Mutating a nanobody against the Fe/S biogenesis protein NfuA

The nanobody covered a largely helical surface of NfuA, a protein from Planctomycetota. One helical stretch offered a proline, a tyrosine and an alanine among charged residues, and another offered leucines, a glycine and an arginine. Every structure and binding outcome here was computed, with nothing measured.

Target, possibly one domain of the protein: MPTPAIDPALAHLEPHVRRVIDEFRPYILADGGDIEFLGIDARRMVRVRLKGACVGCPASFNTLQMGLERLMLAQVPSVRGVENSP

Starting nanobody: QVQLVETGGGLVQAGGSLRLSCAASGNISSINRLGWYRQAPGKQRELVAAIIPLDILIYADSVQGRFTISRDNAKNAVYLQMNSLTPEDTAVYFCNAIKKLGGSSSDVDVYWGQGTQVTVSS

The two are predicted to dock like this:
Amino acid sequence: MPTPAIDPALAHLEPHVRRVIDEFRPYILADGGDIEFLGIDARRMVRVRLKGACVGCPASFNTLQMGLERLMLAQVPSVRGVENSP
Amino acid sequence: QVQLVETGGGLVQAGGSLRLSCAASGNISSINRLGWYRQAPGKQRELVAAIIPLDILIYADSVQGRFTISRDNAKNAVYLQMNSLTPEDTAVYFCNAIKKLGGSSSDVDVYWGQGTQVTVSS
Repeated sequence: MPTPAIDPALAHLEPHVRRVIDEFRPYILADGGDIEFLGIDARRMVRVRLKGACVGCPASFNTLQMGLERLMLAQVPSVRGVENSP
Repeated sequence: QVQLVETGGGLVQAGGSLRLSCAASGNISSINRLGWYRQAPGKQRELVAAIIPLDILIYADSVQGRFTISRDNAKNAVYLQMNSLTPEDTAVYFCNAIKKLGGSSSDVDVYWGQGTQVTVSS
């Protein structure tokens, strides 16, 4: 299990970011994929990896990523967005 | 425990509109995501629109601004209003519901309707 790369100034956000990802993960699992939290960088971007679902439609992953980003910004407004790092 | 039945599909000319309905039997008050998917011949099924927590609405780029998802909890129903239809919207449309069962993020029930055909002629 790799350790997330979190900017030290943003470490207090990690529990909140992880909670949002965990709340959203069931929707990704239901579409045959999964999501890995990679960290929070100095740009205040939450970095994730959408994985497991070549079987899932790539267009659906874009739509799901947009949904995760909206939910994240609503619940953790101090981050600026969500970035998928394949 | 939840059954979903789509209606409202059919044949429509390009530029036209169509409203899909998804009737749920059983209790949908605890449903965490309600959505519409579509599958065109020879293509993978794709998410078209969904209602996720906090009543946030999400749409595929290809339908943004033309389609509207909504729900009526009193009628146990989910709708998809489709405007400005093009032949590329031709597909079988499926209603979908996802319910979290417990504390684990992988512990879910997924419900699918049988689908309704939408055909957009030029």

Numbering runs sequentially along each chain, without an antibody scheme. Initially, the binder's CDR1 and CDR3 loops met the target around P26, Y27 and A30, its CDR2 lay across F24 and the stretch from T63 to Q75, and its framework reached D31 and S60. Each mutant was compared with the reference, the best design up to that point.

In this model, I98R appeared to leave the binder far worse at binding the target. The CDR3 isoleucine had rested against target Y27 and A30, whereas the mutant could not be placed reliably. A long, charged side chain probably suited that nonpolar patch poorly.

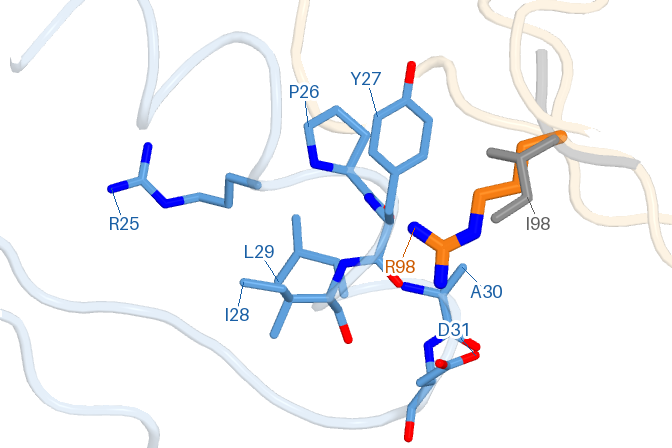
I98R laid onto the earlier pose near target P26, Y27 and A30, with the old side chain gray, the new one orange and target residues blue. Here and below, any dashes link polar atoms that lie close in one sampled model; some don't hold up in repeat predictions, and the text doesn't count them.

I98V appeared to improve predicted binding and became the reference. Valine, one carbon smaller, lay against target P26 instead of Y27 and A30. Trimming the side chain while keeping it hydrophobic may have let CDR3 settle more comfortably.

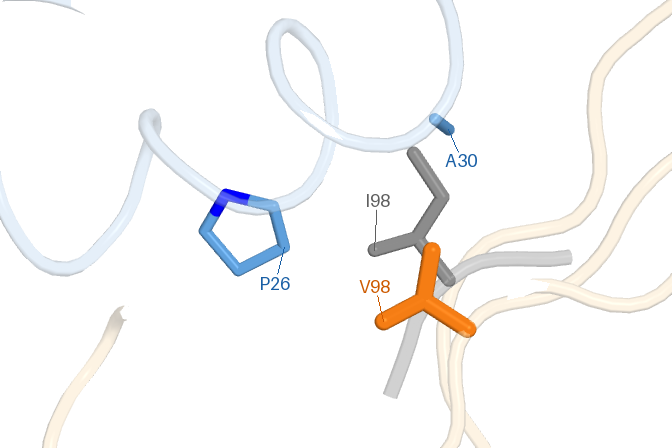
I98V near target P26 and A30, with the old binder laid onto the new pose.

Carrying S106I, the binder was predicted to bind less well than the reference. Serine and isoleucine both only grazed target R25 and L29, so the contacts did not explain the loss in this part of CDR3.

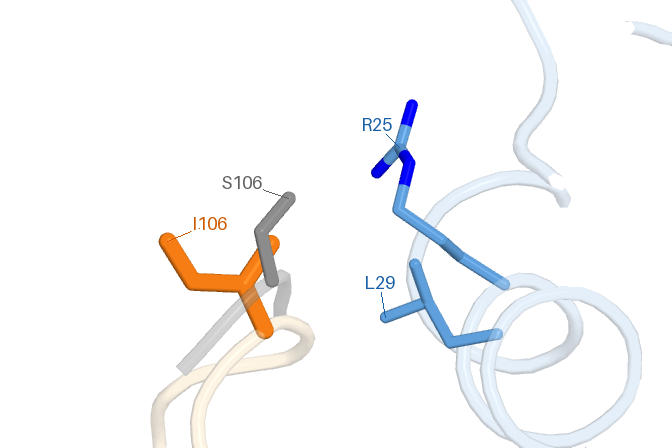
S106I beside target R25 and L29.

R33F was expected to strengthen the complex, and it joined I98V in the reference. Both CDR1 side chains leaned on target Y27, but phenylalanine offered an uncharged ring, plausibly a better partner for tyrosine. Binder N32 and V98 gained packing against Y27, and S105 against P26. In exchange, binder I52 left Y27, P53 left L71 and V98 left P26.

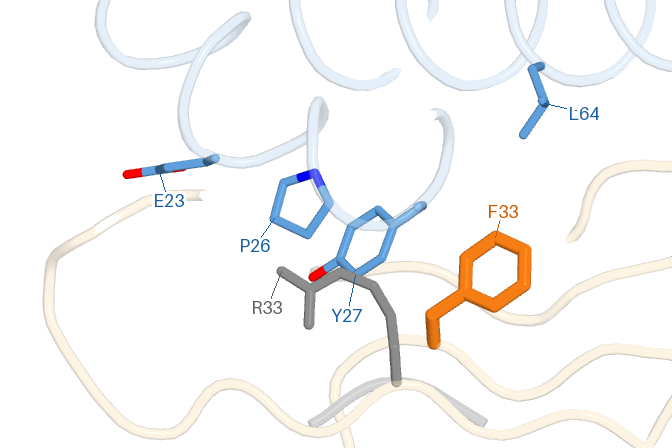
R33F among target E23, P26, Y27 and L64.

The S105T+V108I change seemed to do nothing for predicted binding. In CDR3, threonine touched target D22 where serine had touched R25 and P26, while isoleucine kept valine's contact with P26. The added carbons brought no net benefit, and the reference stood.

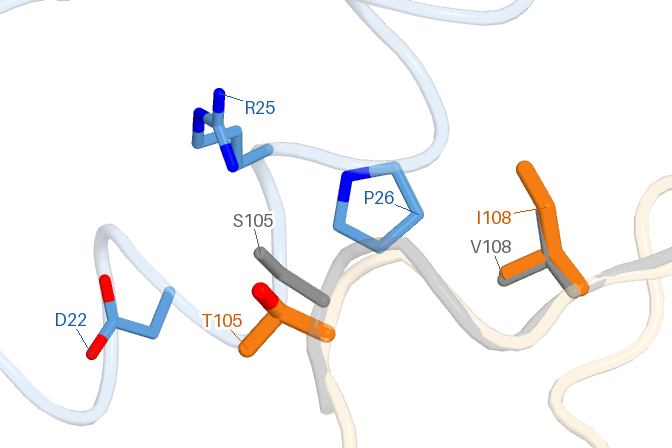
S105T+V108I near target D22, R25 and P26.

In the model, K100V left the binder no better or worse at binding. The CDR3 lysine had only brushed target E23 and Y27, and valine settled against P26. Neither the charge nor the new contact seemed decisive, and lysine stayed.

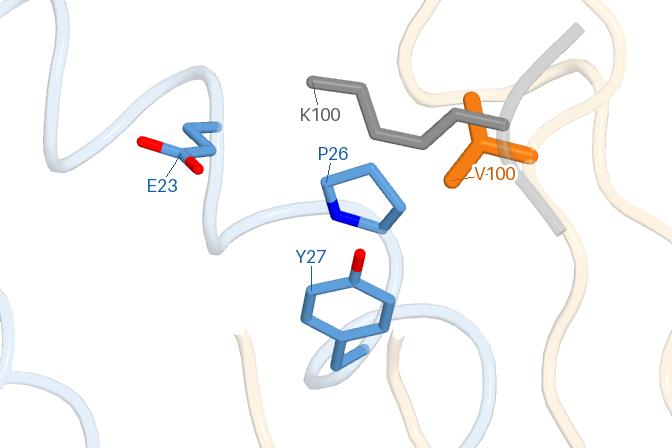
K100V near target E23, P26 and Y27.

F33V+I56W appeared to impair predicted binding severely, leaving no trustworthy placement on the target. Binder F33 had contacted target Y27, and I56 in CDR2 had lain against R70 and L71. Removing one ring could have left a gap and adding another could have caused crowding, but the two effects could not be separated.

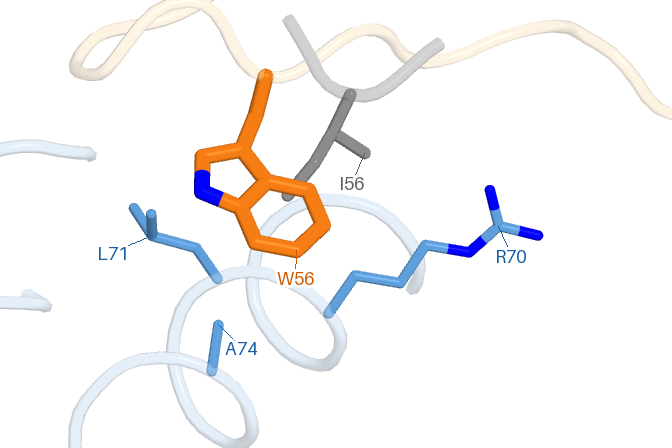
I56W beside target R70, L71 and A74.

With N32D, modelled binding was essentially unchanged from the reference. Aspartate sat against target Y27 as the similarly shaped asparagine had, and binder K100 also reached that ring. This CDR1 position evidently tolerated a negative charge, though the mutation was not kept.

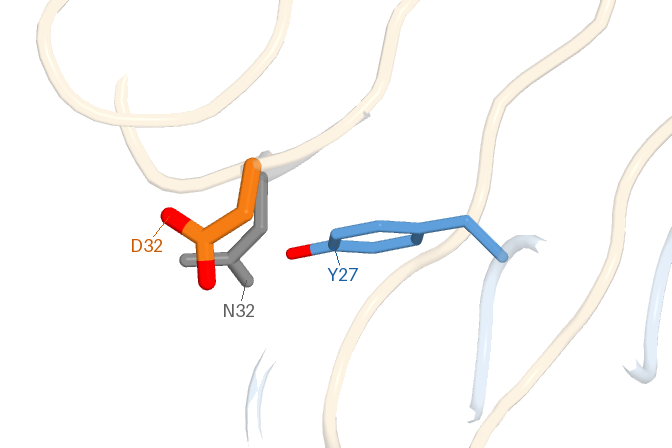
N32D beside target Y27.

N32F+Y59F was expected to leave the complex about as strong as before. Binder F32 only skimmed target P26 and Y27, while F59 in CDR2 remained marginal, near T63 but no longer M66. Binder F33 and V98 lost Y27, and S105 lost P26. However, binder L34 and I52 moved against Y27 and the I51 backbone hydrogen-bonded to it, perhaps compensating. The reference stood.

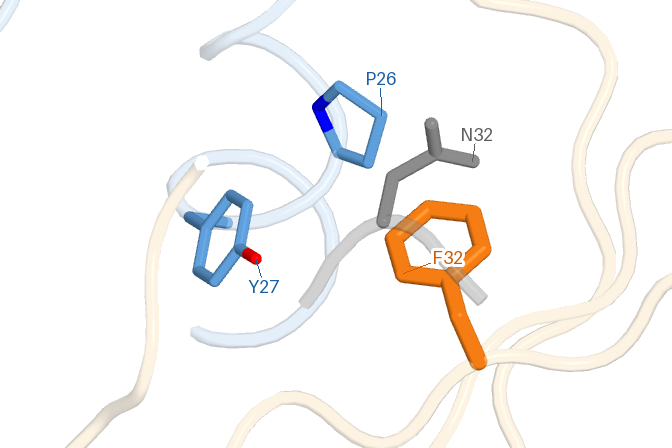
N32F near target P26 and Y27, with the old binder laid onto the new pose.

The I56V+L57F change seemed to hurt predicted binding. Binder V56 kept target R70 but lost L71, while F57 preserved the hydrogen bond to R70, which came from its backbone. Binder I52 and P53 picked up L71, but I52 let go of F24. CDR2 may have fitted less snugly, although neither mutation could be blamed alone.

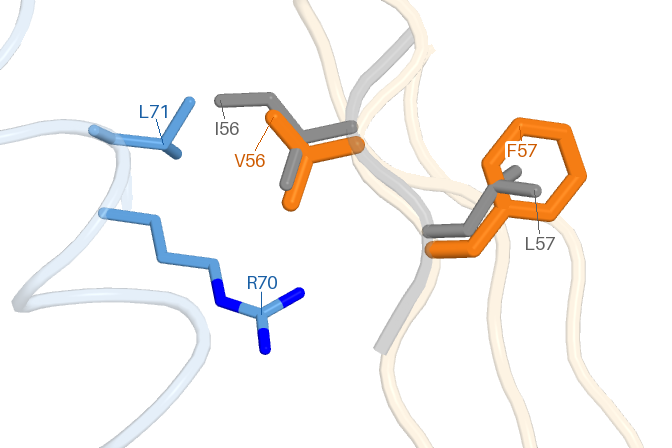
I56V+L57F beside target R70 and L71.

In this model, I56P made the binder far worse at binding. Isoleucine had covered target R70 and L71, whereas proline scarcely reached R70. Besides giving up hydrophobic contact, proline restricts the backbone and may have distorted CDR2.

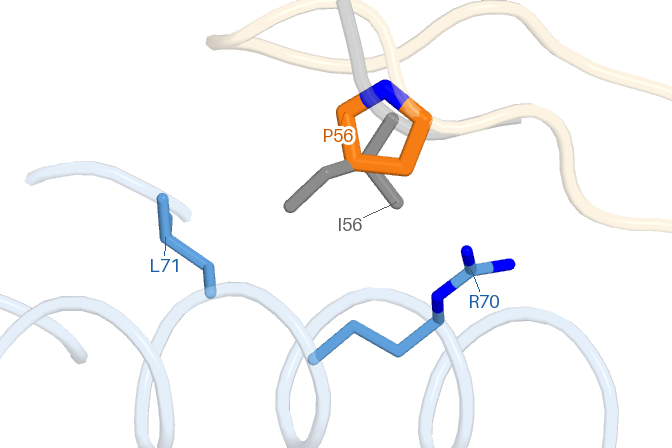
I56P beside target R70 and L71.

N32K+V108F appeared to improve predicted binding, and both mutations entered the reference. Binder K32 made only slight contact with target Y27, but F108 spread across P26, L29 and A30, where valine had reached just P26. Binder P53 gained target L71, V98 gained A30 and K100 gained P26. Broader nonpolar coverage was a plausible explanation, but neither mutation was tested alone.

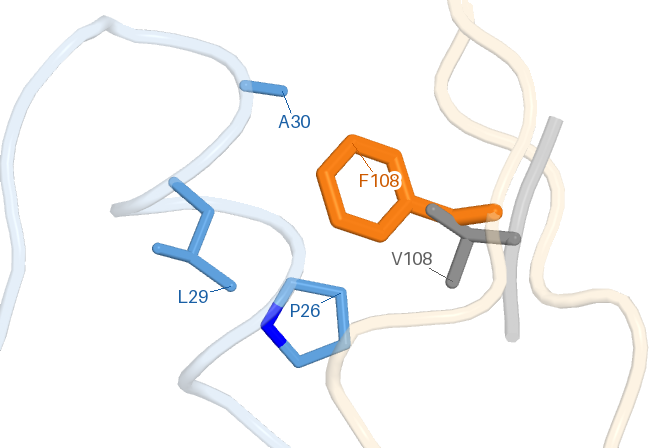
V108F beside target P26, L29 and A30.

Carrying K32T, the binder matched the reference in predicted binding. Threonine hydrogen-bonded to target Y27, which lysine had hardly met, and binder K100 bonded to the E23 backbone. Meanwhile, binder F33 lost target L64 and P53 lost L71. The new bonds may simply have offset the lost packing, and K32 stayed.

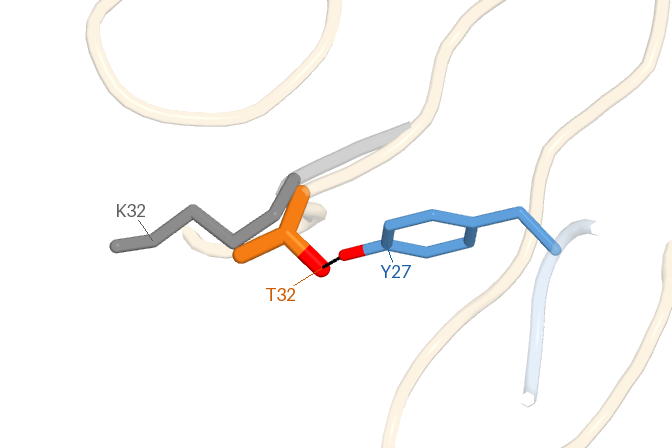
K32T beside target Y27.

F33R, restoring the original residue, was expected to weaken the complex. Arginine still lay against target Y27, and added a hydrogen bond to its backbone and a salt bridge to D31, but lost phenylalanine's contact with L64. Partly burying a charge means stripping away water, a cost those polar bonds may not have repaid.

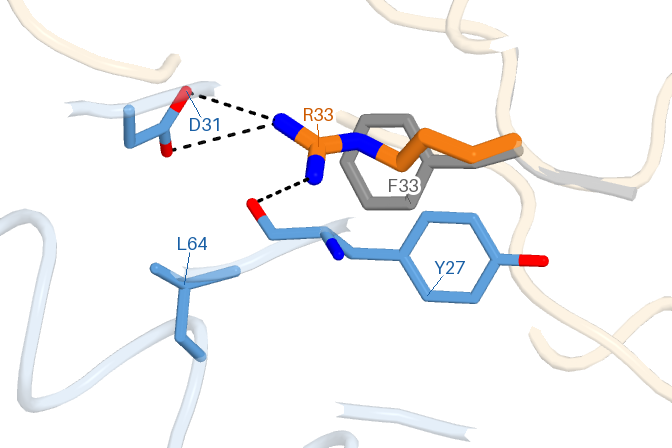
F33R among target Y27, D31 and L64.

The F33V+P53A change seemed to hurt predicted binding badly. Binder V33 held no consistent contact, and A53 in CDR2 only skirted target E23, Y27 and L71, where proline had pressed against the latter two. The binder shifted, bringing its L34, I51 and I52 to Y27, while its V98 lost Y27, L54 lost L71 and D61 lost a hydrogen bond to N62. Shrinking both side chains probably undermined the fit, though their separate shares remained unknown.

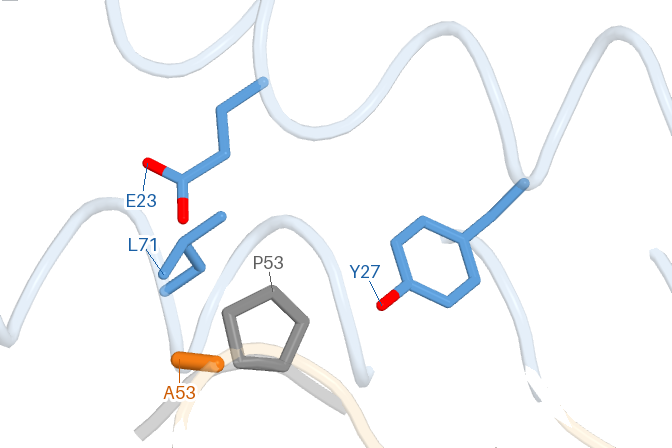
P53A near target E23, Y27 and L71.

In the model, V98L left the binder worse at binding. Leucine added target P26 to valine's contacts with Y27 and A30, but binder K100 lost P26 and framework Y37 lost its packing against D31. Since valine had also beaten isoleucine, larger side chains here probably disturbed the surrounding fit.

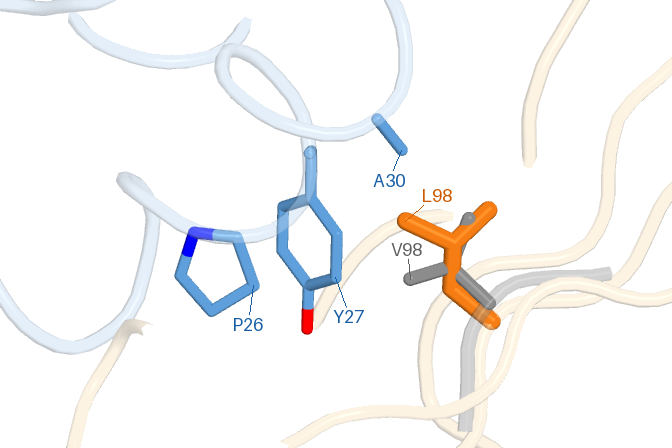
V98L among target P26, Y27 and A30.

V110T appeared to have no effect on predicted binding. The CDR3 valine had rested on target A30, and the similarly sized but more polar threonine was barely in reach of it. That contact seemed to contribute little, and valine stayed.

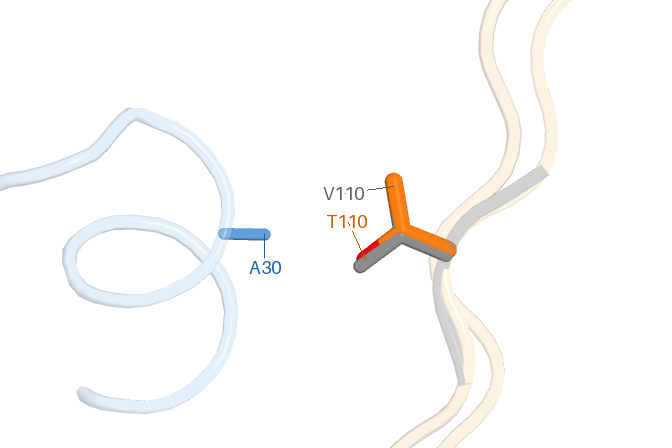
V110T beside target A30.

The best design overall carried N32K+R33F+I98V+V108F. It had a confidently modelled interface and was predicted to bind far better than the starting nanobody.

Final nanobody: QVQLVETGGGLVQAGGSLRLSCAASGNISSIKFLGWYRQAPGKQRELVAAIIPLDILIYADSVQGRFTISRDNAKNAVYLQMNSLTPEDTAVYFCNAVKKLGGSSSDFDVYWGQGTQVTVSS

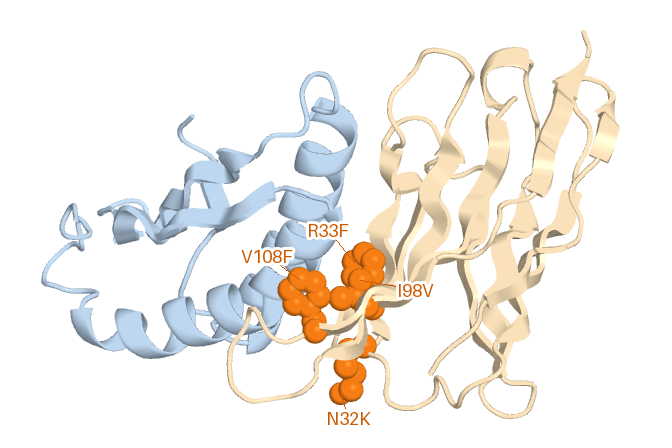
The final complex, with the target pale blue, the binder pale orange and side chains that differ from the start as orange spheres.

Overall, the predictions favored well-fitted nonpolar coverage of the target's P26, Y27, L29 and A30. At binder position 33, phenylalanine against Y27 and L64 was preferred to arginine, even when arginine formed a salt bridge. Position 98 did best with a small hydrophobic valine. Phenylalanine at 108 covered P26, L29 and A30, although its benefit was seen only alongside N32K. Binder positions 32, 100 and 110 tolerated the substitutions tried.

On the other helical stretch, the predictions favored keeping binder I56 against target R70 and L71, with P53 bridging Y27 and L71. Binder I52, L54 and I58 added hydrophobic contacts, while Y37, D61 and the backbones of L47 and L57 supplied hydrogen bonds. Of these supporting residues, only L57 was ever varied. The predictions argued against arginine or leucine at 98, proline at 56, isoleucine at 106, and the pairs that shrank F33 while altering CDR2 or replaced I56 and L57 together.